Designing a binder for HK97 gp10 family phage protein, one trial at a time

The target is the HK97 gp10 family phage protein from Bacillaceae. Every structure and every outcome below is a structure prediction model's view of the interface, not a laboratory measurement.

Target sequence: MSRVRINFHNTINEITAAVKATSEDVMEKAMTDLVRVSSETTPFEEGDLEDSWGKEVNVSGDEIIGTVDYRVFNQGFNYAIWTHEMNYNLGELSQAKAGGDGLSGAHYPVGNKYLTRPHEGEAPTYRKMFEKEIKNKLKNM

Starting binder, a 64-residue minibinder and the first incumbent: MKKEKILEFKLKKLIEKRFSLVFEKDDDRLIAKLIFGSKDGNEQRKIAEEFLKEALEEIKKELK

Backbone model:
Amino acid sequence: MSRVRINFHNTINEITAAVKATSEDVMEKAMTDLVRVSSETTPFEEGDLEDSWGKEVNVSGDEIIGTVDYRVFNQGFNYAIWTHEMNYNLGELSQAKAGGDGLSGAHYPVGNKYLTRPHEGEAPTYRKMFEKEIKNKLKNM
Amino acid sequence: MKKEKILEFKLKKLIEKRFSLVFEKDDDRLIAKLIFGSKDGNEQRKIAEEFLKEALEEIKKELK
């Protein structure tokens, strides 16, 4: 067997692994930013809703999944879902919050849909982060 | 180098094809997801293959 064939196979596998590791790192950074923007966008300044988030990055096969979630209950009532889906008037503490400023340059006023608005709004910018960081990794190999 | 510009365009296309958003609610949580790739795809390998293809084309240009 030729050394060229063995070396070429190892090179493609090494580059593939580097792309995968970089993609996982970018997803972690994107989910960290989504949590930041979303938490700045939640109503109320008390800690329960703003701090109820979870964040994780999981890999299944070649699929990399970043997840942000909110879960807070008050006496059996799912407060996260209600404050996200319903329309309501903001209280004085919520009106004092500045809202979320995304990496895209978009501003997200405090209010309902505090997860879906930055989720949808920032996604193109997060996609560009994948493009940039993978390109940078490959450039340096 | 030249591969940066060509690779950037091709990376954009590859990533756009397999970058998706999912929002769901279950009994307990609001859940927002970003998904890159697919369970049965080879997106990271396809990126690596495209990088090597562009590197080989650059080498061919330098030999001429």

The first trial paired two binder mutations, Leu11Ile in the first helix and Phe19Ile in the first strand. Binding to the target is predicted to be unaffected by them, so the incumbent stayed. Phe19 had packed against the target's Ala123, Tyr126, Arg127 and Phe130. Ile19 kept only Arg127 and Phe130, though its backbone gained a hydrogen bond to Arg127. Leu11 had rested on Ile134 and Lys135, while Ile11 made only light contact with Ile134 and Leu138. Both new side chains are still hydrophobic, which may be why the smaller contact area cost so little.

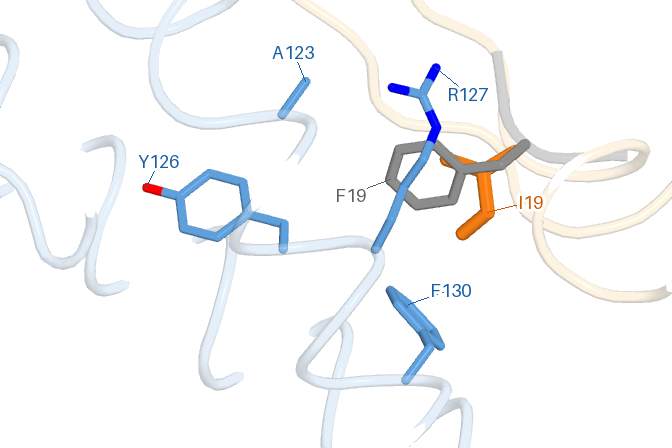
Close-up of Phe19Ile, with the old side chain in gray, the new one in orange and the target's Ala123, Tyr126, Arg127 and Phe130 in blue. Here and below, any dashes link polar atoms that lie close in one sampled model; the text goes by what most predictions agree on, which may be fewer bonds.

The second trial combined Ala32Phe, in the middle of the second strand, with Gly37Arg, in the loop that follows it. Due to this pair, the interaction is predicted to be severely undermined, and the incumbent was kept. Ala32 had paired backbone to backbone with the target's Val68 while its small side chain sat against Leu115 and His119. Gly37 had only brushed Asp62 and Glu63. With both mutations in place the model could not settle on a reliable position for either residue, so there are no new contacts to read. Phe is far bulkier than Ala and may not fit in that spot, but the trial cannot separate its effect from that of Arg37.

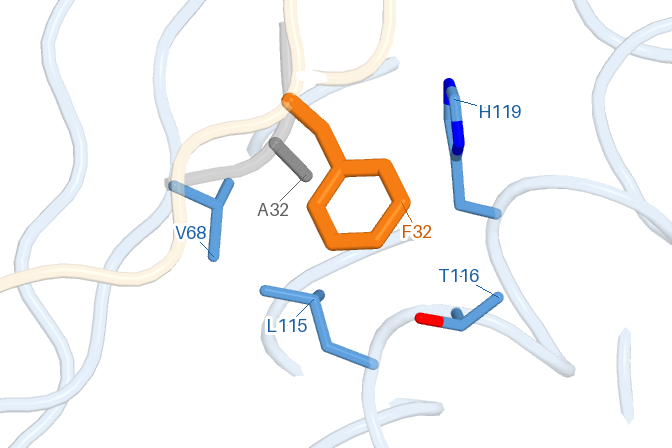
Close-up of Ala32Phe with the target's Val68, Leu115, Thr116 and His119.

Position 32 came up again in the third trial, as Ala32Lys, together with Asn42Met at the start of the second helix. Our model suggests that the pair strongly hinders recognition of the target, and the incumbent stayed. Lys32 kept the strand pairing with Val68 and the packing on Leu115 and His119, and even added packing and a hydrogen bond to Thr116. Met42 kept the backbone hydrogen bond to Asp62. The disturbance showed up nearby: the binder's Phe23 moved off His84 and Thr116 towards His119 and Glu120, and Lys25 no longer packed on Glu85. A long, charged side chain may be a poor replacement for a small one here.

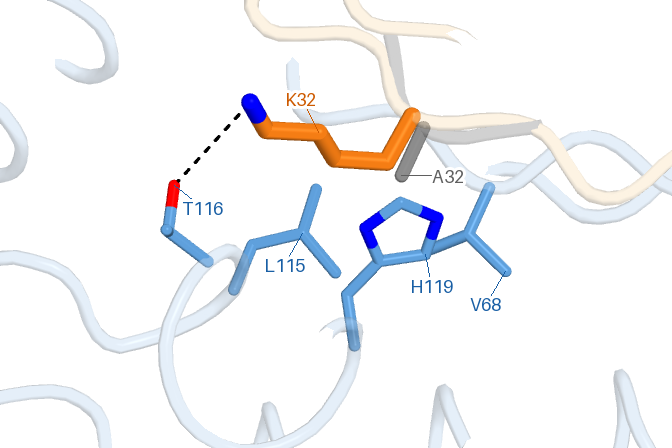
Close-up of Ala32Lys with the target's Val68, Leu115, Thr116 and His119.

The fourth trial joined Phe19His in the first strand to Leu52Ile in the second helix. After these mutations, the binder is predicted to show a loss in affinity relative to the incumbent, which was retained. His19 packed on Arg127 and Phe130 but lost Ala123 and Tyr126. Ile52 gave up the target's Phe8, kept Ile12 and picked up Ile15. Ile19 had lost the same two neighbors without a predicted penalty, so lost contact alone does not explain the result. The greater polarity of His beside Phe130 might, although Leu52Ile could have contributed.

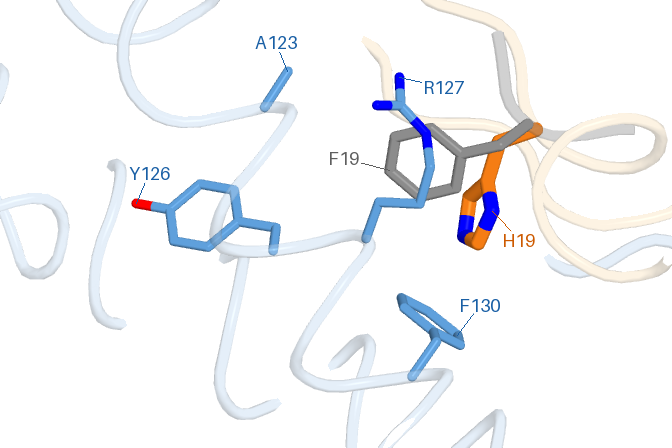
Close-up of Phe19His with the target's Ala123, Tyr126, Arg127 and Phe130.

Next came Leu30Ile in the second strand and Glu49Val in the second helix. Together they are predicted to leave binding to the target unchanged, and the incumbent stayed. Leu30 had paired backbone to backbone with Tyr70 and packed on Tyr70, Ala80, Ile81, His84 and Tyr114. Ile30 kept the pairing and most of that packing, exchanging Ala80 for Leu115. Val49 still packed on the target's Ile12, as Glu49 had. Leu and Ile are close in size and equally greasy, which probably accounts for the easy swap at position 30.

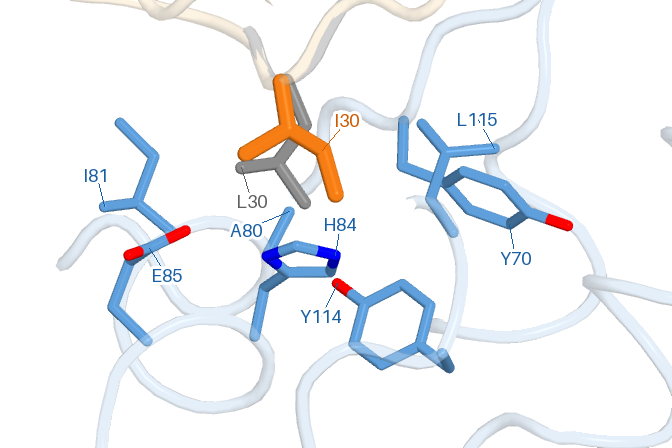
Close-up of Leu30Ile with the target's Tyr70, Ala80, Ile81, His84, Glu85, Tyr114 and Leu115.

The sixth trial examined three mutations at once: Glu4Tyr near the start of the first helix, Arg29Gln in the second strand and Ala48Leu in the second helix. Binding to the target is predicted to be diminished by them, so the incumbent was kept. Arg29 had formed a salt bridge with Asp69. Gln29 still packed on Asp69 and Arg71 and hydrogen-bonded to Asp69, but it has no charge to offer. Leu48 lost the target's Ile15 and kept Thr16, while the neighboring Gln44 and Ile47 both came away from Val19. Tyr4 made only glancing contact with the target's Val4. The missing charge pair is one plausible cause, and the crowding around Leu48 is another.

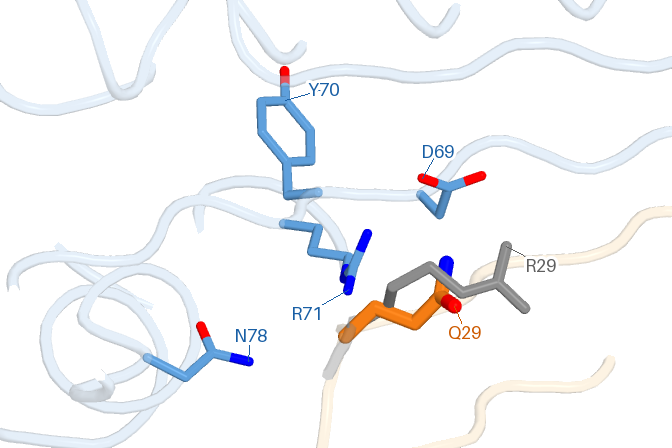
Close-up of Arg29Gln with the target's Asp69, Tyr70, Arg71 and Asn78.

The seventh trial reversed two charges, Glu8Lys in the first helix and Lys25Glu in the first strand, and added Gln44Asn in the second helix. Due to these mutations, the interaction is predicted to be neither reinforced nor undermined, and the incumbent stayed. Glu8 had bridged to the target's Lys135, and Lys25 to its Glu85. Both salt bridges vanished, leaving Lys8 against Lys135 and Glu25 near Glu85. Asn44 kept Val19 and Lys20, and added packing on Asp62 as well as hydrogen bonds to it from both backbone and side chain. Those gains may have offset the lost charge pairs, though the contacts do not prove it.

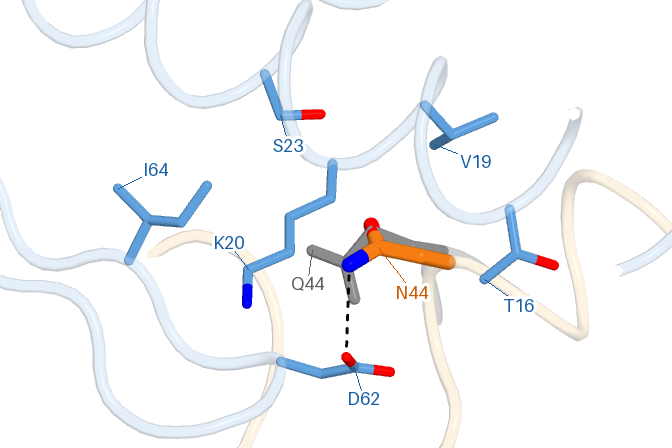
Close-up of Gln44Asn with the target's Thr16, Val19, Lys20, Ser23, Asp62 and Ile64.

Position 8 returned in the eighth trial as Glu8Gln, alongside Asp28Tyr in the loop between the first two strands. Our model suggests that the pair does not affect recognition of the target, and the incumbent stayed. Gln8 still packed on Lys135 but lost the salt bridge. Tyr28 kept its packing on Phe73 and its backbone hydrogen bond to Asn78, and lost Arg71. Since that hydrogen bond comes from the backbone, it need not depend on the side chain, which may help explain the tolerance here.

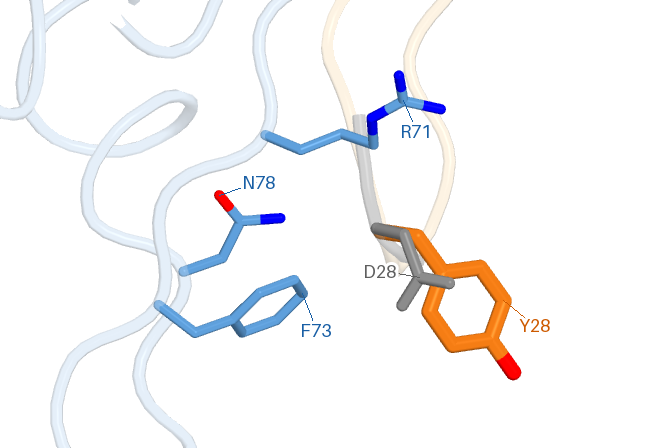
Close-up of Asp28Tyr with the target's Arg71, Phe73 and Asn78.

The ninth trial put Leu7Phe in the first helix together with Gln44Ile in the second. After these mutations, the binder is predicted to show a gain in affinity over the incumbent, and it became the new incumbent. Leu7 had made no steady contact with the target, whereas Phe7 packed on Leu138. Gln44 had packed on Val19 and Lys20, with its side chain hydrogen-bonded to the backbone of Asp62. Ile44 gave up that bond but packed on Thr16, Val19, Lys20 and Asp62. Added hydrophobic contact at both sites is a reasonable explanation, but the two were never tested apart.

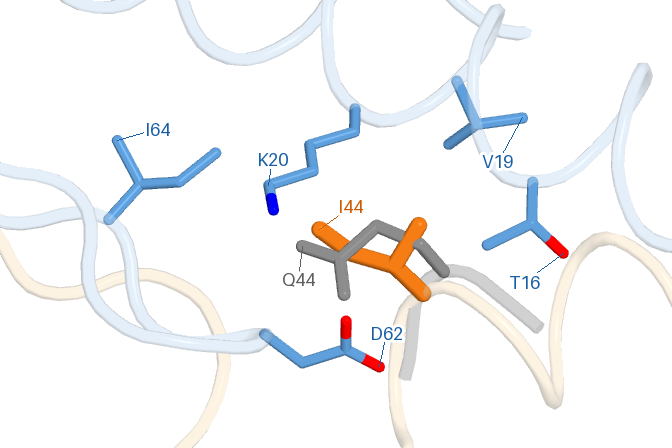
Close-up of Gln44Ile with the target's Thr16, Val19, Lys20, Asp62 and Ile64.

With Phe7 and Ile44 now in place, the tenth trial introduced Asp27Ile in the loop between the first two strands, Phe36Leu at the end of the second strand and Lys39His in the loop beyond it. The trio is predicted to weaken binding to the target, so the incumbent was kept. Leu36 held its backbone pairing with Ile64 and its packing on Phe130, but lost Ser23. His39 gained a good deal, packing on Lys20, Asp62, Glu63 and Ile64, with side-chain hydrogen bonds to the backbone of Gly61, Asp62 and Glu63. Ile27 still only skimmed Asn78 and Ile81. Elsewhere, the salt bridge from Glu8 to Lys135 disappeared. The smaller side chain at 36 may have hurt, but no single mutation can be blamed.

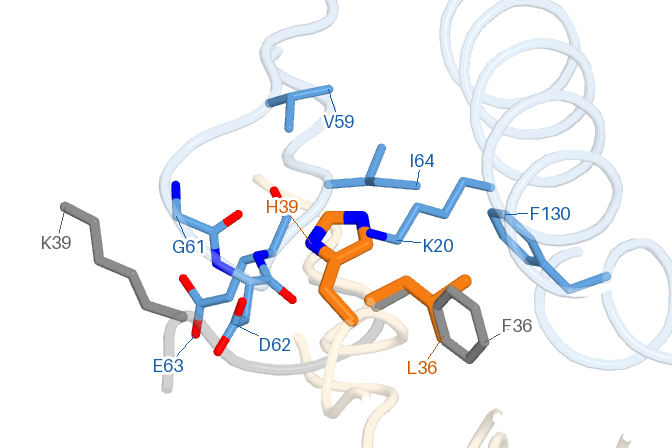
Close-up of Phe36Leu and Lys39His with the target's Lys20, Val59, Gly61, Asp62, Glu63, Ile64 and Phe130.

The eleventh trial examined three mutations along the second strand: Ala32Val, Ile35Thr and Phe36Met. Binding to the target is predicted to be unaffected by them, and the incumbent stayed. Val32 kept the pairing with Val68 and the packing on Leu115 and His119, and also packed on Val68. Thr35 touched the same Glu63 and Ile65 as Ile35 had. Met36 lost Ser23 but kept Phe130 and the pairing with Ile64. Val is only modestly larger than Ala and is uncharged, which may be why it was tolerated where Phe and Lys appeared not to be.

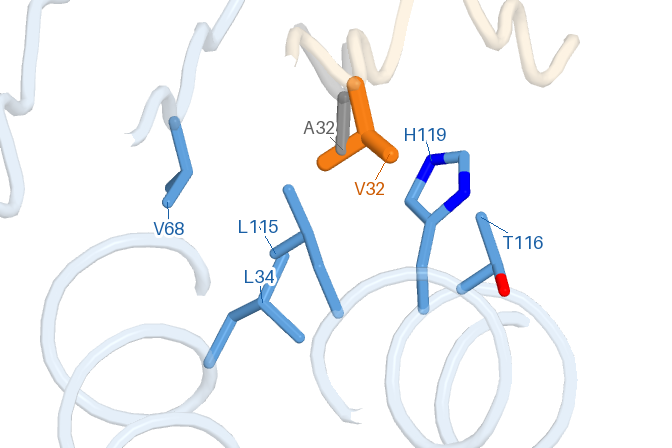
Close-up of Ala32Val with the target's Leu34, Val68, Leu115, Thr116 and His119.

Next, Lys39His was tried again, this time with Ile44Tyr and Ala48Phe in the second helix. Due to these mutations, the interaction is predicted to be undermined, and the incumbent stayed. Tyr44 lost Lys20 but kept Thr16, Val19 and Asp62, and its side chain hydrogen-bonded to the backbone of Asp62. Ala48 had packed on Ile15 and Thr16, while Phe48 only grazed Ile15 and Leu138. Its neighbors Ile47 and Phe51 lost Val19 and Ile15 respectively. His39 merely brushed Ser60 and Glu63. The bulk of Phe48 may have pushed this stretch of helix away from the target.

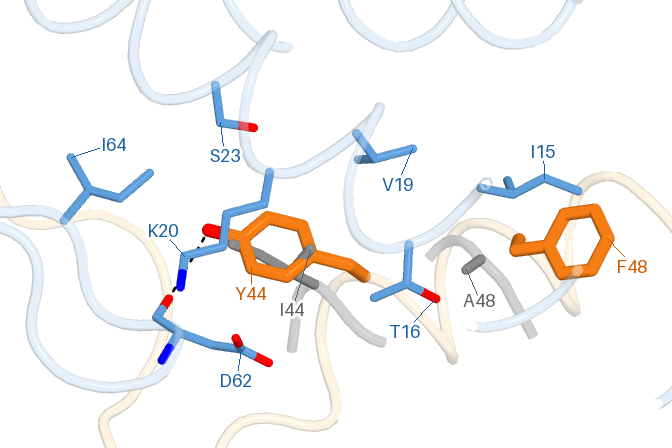
Close-up of Ile44Tyr and Ala48Phe with the target's Ile15, Thr16, Val19, Lys20, Ser23, Asp62 and Ile64.

The thirteenth trial combined Phe23Gln in the first strand, Lys39Gln in the loop after the second strand and Ala48Glu in the second helix. Our model suggests that the trio hinders recognition of the target, and the incumbent stayed. Phe23 had packed on His84 and Thr116. Gln23 lost His84 and instead packed on Thr116 and His119, with hydrogen bonds to Thr116, His119 and Glu120. Gln39 packed on and hydrogen-bonded to Glu63. Glu48 barely reached Thr16, and Ile44 lost its packing on Thr16, Val19 and Lys20. The new polar bonds evidently did not make up for the hydrophobic contact that went missing.

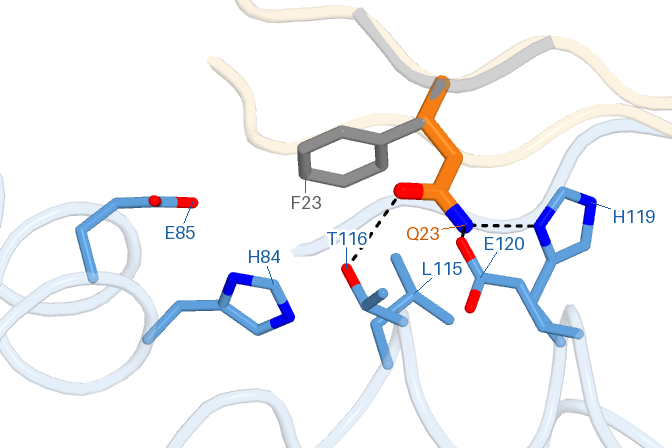
Close-up of Phe23Gln with the target's His84, Glu85, Leu115, Thr116, His119 and Glu120.

The next trial made two conservative changes, Ile15Val in the first helix and Leu21Ile in the first strand. After these mutations, the binder is predicted to show a gain in affinity over the incumbent, and it took that place. Ile15 had packed on Arg127, Phe130 and Glu131, whereas Val15 packed only on Glu131. Ile21 touched the same His119, Glu120 and Ala123 as Leu21 had. The contacts shrank if anything, so they do not explain the improvement.

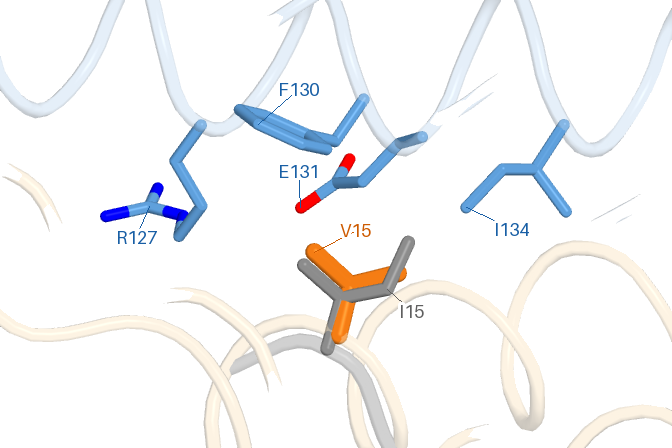
Close-up of Ile15Val with the target's Arg127, Phe130, Glu131 and Ile134.

On that updated design, the fifteenth trial placed Phe23Tyr in the first strand and Gly37Tyr in the loop after the second. The pair is predicted to weaken binding to the target, so the incumbent was kept. Tyr23 packed on His84 and Thr116 and hydrogen-bonded to His84 and Glu85, but lost Leu115. Tyr37 packed on Glu63, where Gly37 had only skimmed it. Meanwhile Ile44 lost Lys20 and Asp62, and Arg45 lost its hydrogen bond to Asn13. Tyr's added polarity may suit the spot less well than plain Phe, though Tyr37 could equally be responsible.

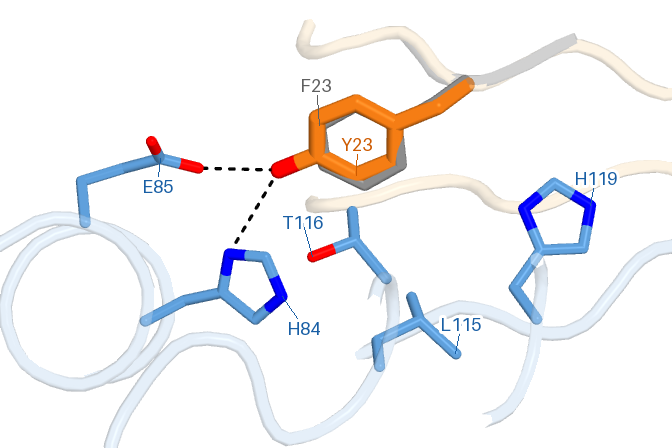
Close-up of Phe23Tyr with the target's His84, Glu85, Leu115, Thr116 and His119.

The sixteenth trial examined Phe36Ser at the end of the second strand with Ile44Val in the second helix. Binding to the target is predicted to be diminished by them, and the incumbent stayed. Phe36 had packed on Ser23, Phe130 and Ile134. Ser36 kept only Phe130, along with the backbone pairing to Ile64. Val44 packed on Thr16, Val19 and Lys20 but lost Asp62, including a backbone hydrogen bond to it. Swapping a large aromatic side chain for a tiny polar one is the likelier cause, but Val44 was not tested alone.

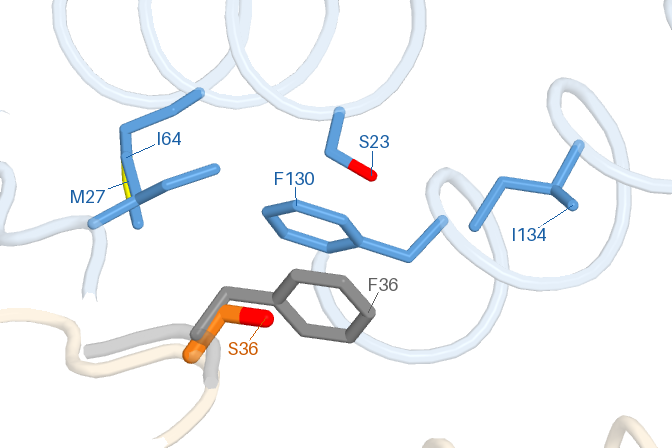
Close-up of Phe36Ser with the target's Ser23, Met27, Ile64, Phe130 and Ile134.

Ala32Asp, in the second strand, was then tried with Ser38Tyr, in the loop after it. Due to this pair, the interaction is predicted to be severely undermined, and the incumbent stayed. Asp32 kept the pairing with Val68 and the packing on Leu115 and His119, and added a hydrogen bond to His119. Tyr38, however, lost the backbone pairing that Ser38 had made with Asp62. Phe23 shifted from His84 towards His119 and Glu120, and the salt bridge between Lys25 and Glu85 broke. A charge at this largely enclosed position may be costly, though the lost pairing at 38 clouds the picture.

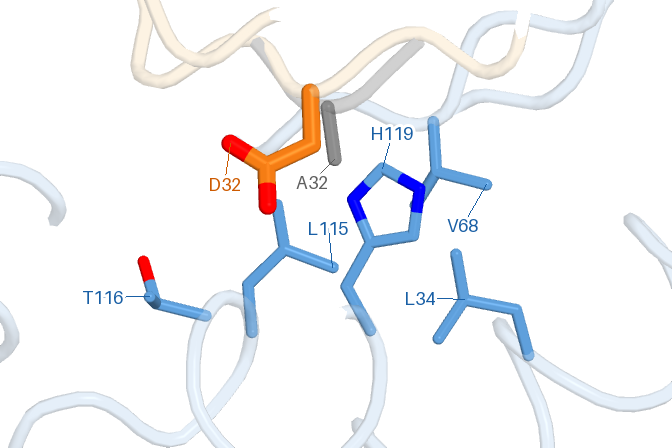
Close-up of Ala32Asp with the target's Leu34, Val68, Leu115, Thr116 and His119.

The eighteenth trial brought together Lys3Phe near the start of the first helix, Leu34Ile in the second strand and Glu43Ser in the second helix. Our model suggests that the trio enhances recognition of the target, and it became the new incumbent. Phe3, like Lys3, made no steady contact. Ile34 kept everything Leu34 had: packing on Met27, Met31 and Tyr126, and backbone pairing with Gly66. Ser43 kept its backbone hydrogen bond to Asp62 and added one from its side chain to the backbone of Asp62. It also removed a negative charge from beside that acidic residue, which may have helped.

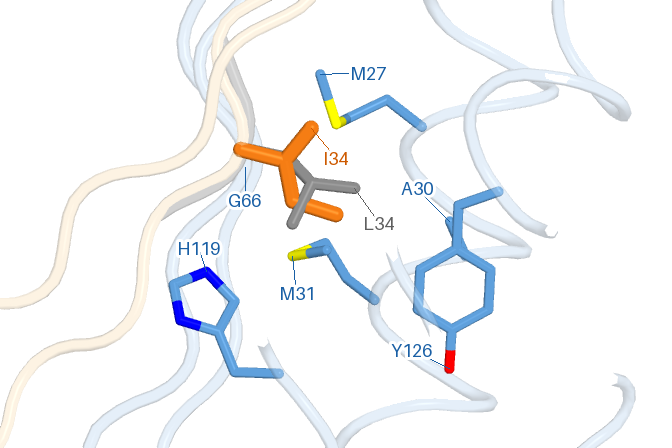
Close-up of Leu34Ile with the target's Met27, Ala30, Met31, Gly66, His119 and Tyr126.

That was the last trial, and its design is the overall best, predicted to bind far better than the starting one. It carries seven changes: Lys3Phe, Leu7Phe, Ile15Val, Leu21Ile, Leu34Ile, Glu43Ser and Gln44Ile.

Final binder: MKFEKIFEFKLKKLVEKRFSIVFEKDDDRLIAKIIFGSKDGNSIRKIAEEFLKEALEEIKKELK

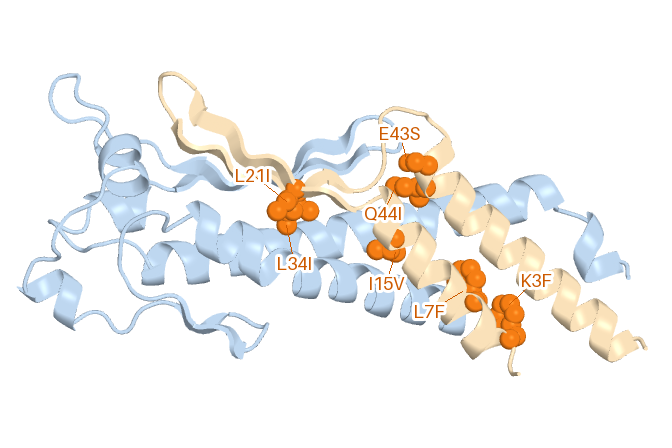
The whole final complex, with the target in pale blue, the binder in pale orange and the side chains that differ from the start shown as orange spheres.

What does this target want from a binder? The predictions favor a second strand that pairs with the target's own strand at Ile64, Gly66, Val68 and Tyr70, and hydrophobic side chains around it. Position 32 gave the most consistent signal. It favors a small, uncharged residue: Ala stayed throughout and Val was tolerated, while Phe, Lys and Asp each appeared in a trial with a large predicted loss, always with a partner mutation. Position 19 favors a hydrophobic residue, with Phe and Ile level and His in a weaker pair. Position 23 favors Phe, since neither Gln nor Tyr held up, despite new hydrogen bonds. Position 36 favors a large hydrophobic side chain: Met was tolerated, while Leu and Ser fell in losing combinations. Leu or Ile serves at 30, and Ile does well at 21 and 34.

On the second helix, Ala looks safest at 48, as Leu, Phe and Glu all came in weaker groups. Ile is favored at 44, and Ser at 43 beside Asp62, though each arrived with other mutations. Arg29 opposite Asp69 seems worth keeping, whereas the charges at 8 and 25 proved more negotiable. The main things to avoid are bulk or charge at 32, polar replacements at 19, 23 and 36, and the assumption that an extra hydrogen bond will repay lost hydrophobic packing.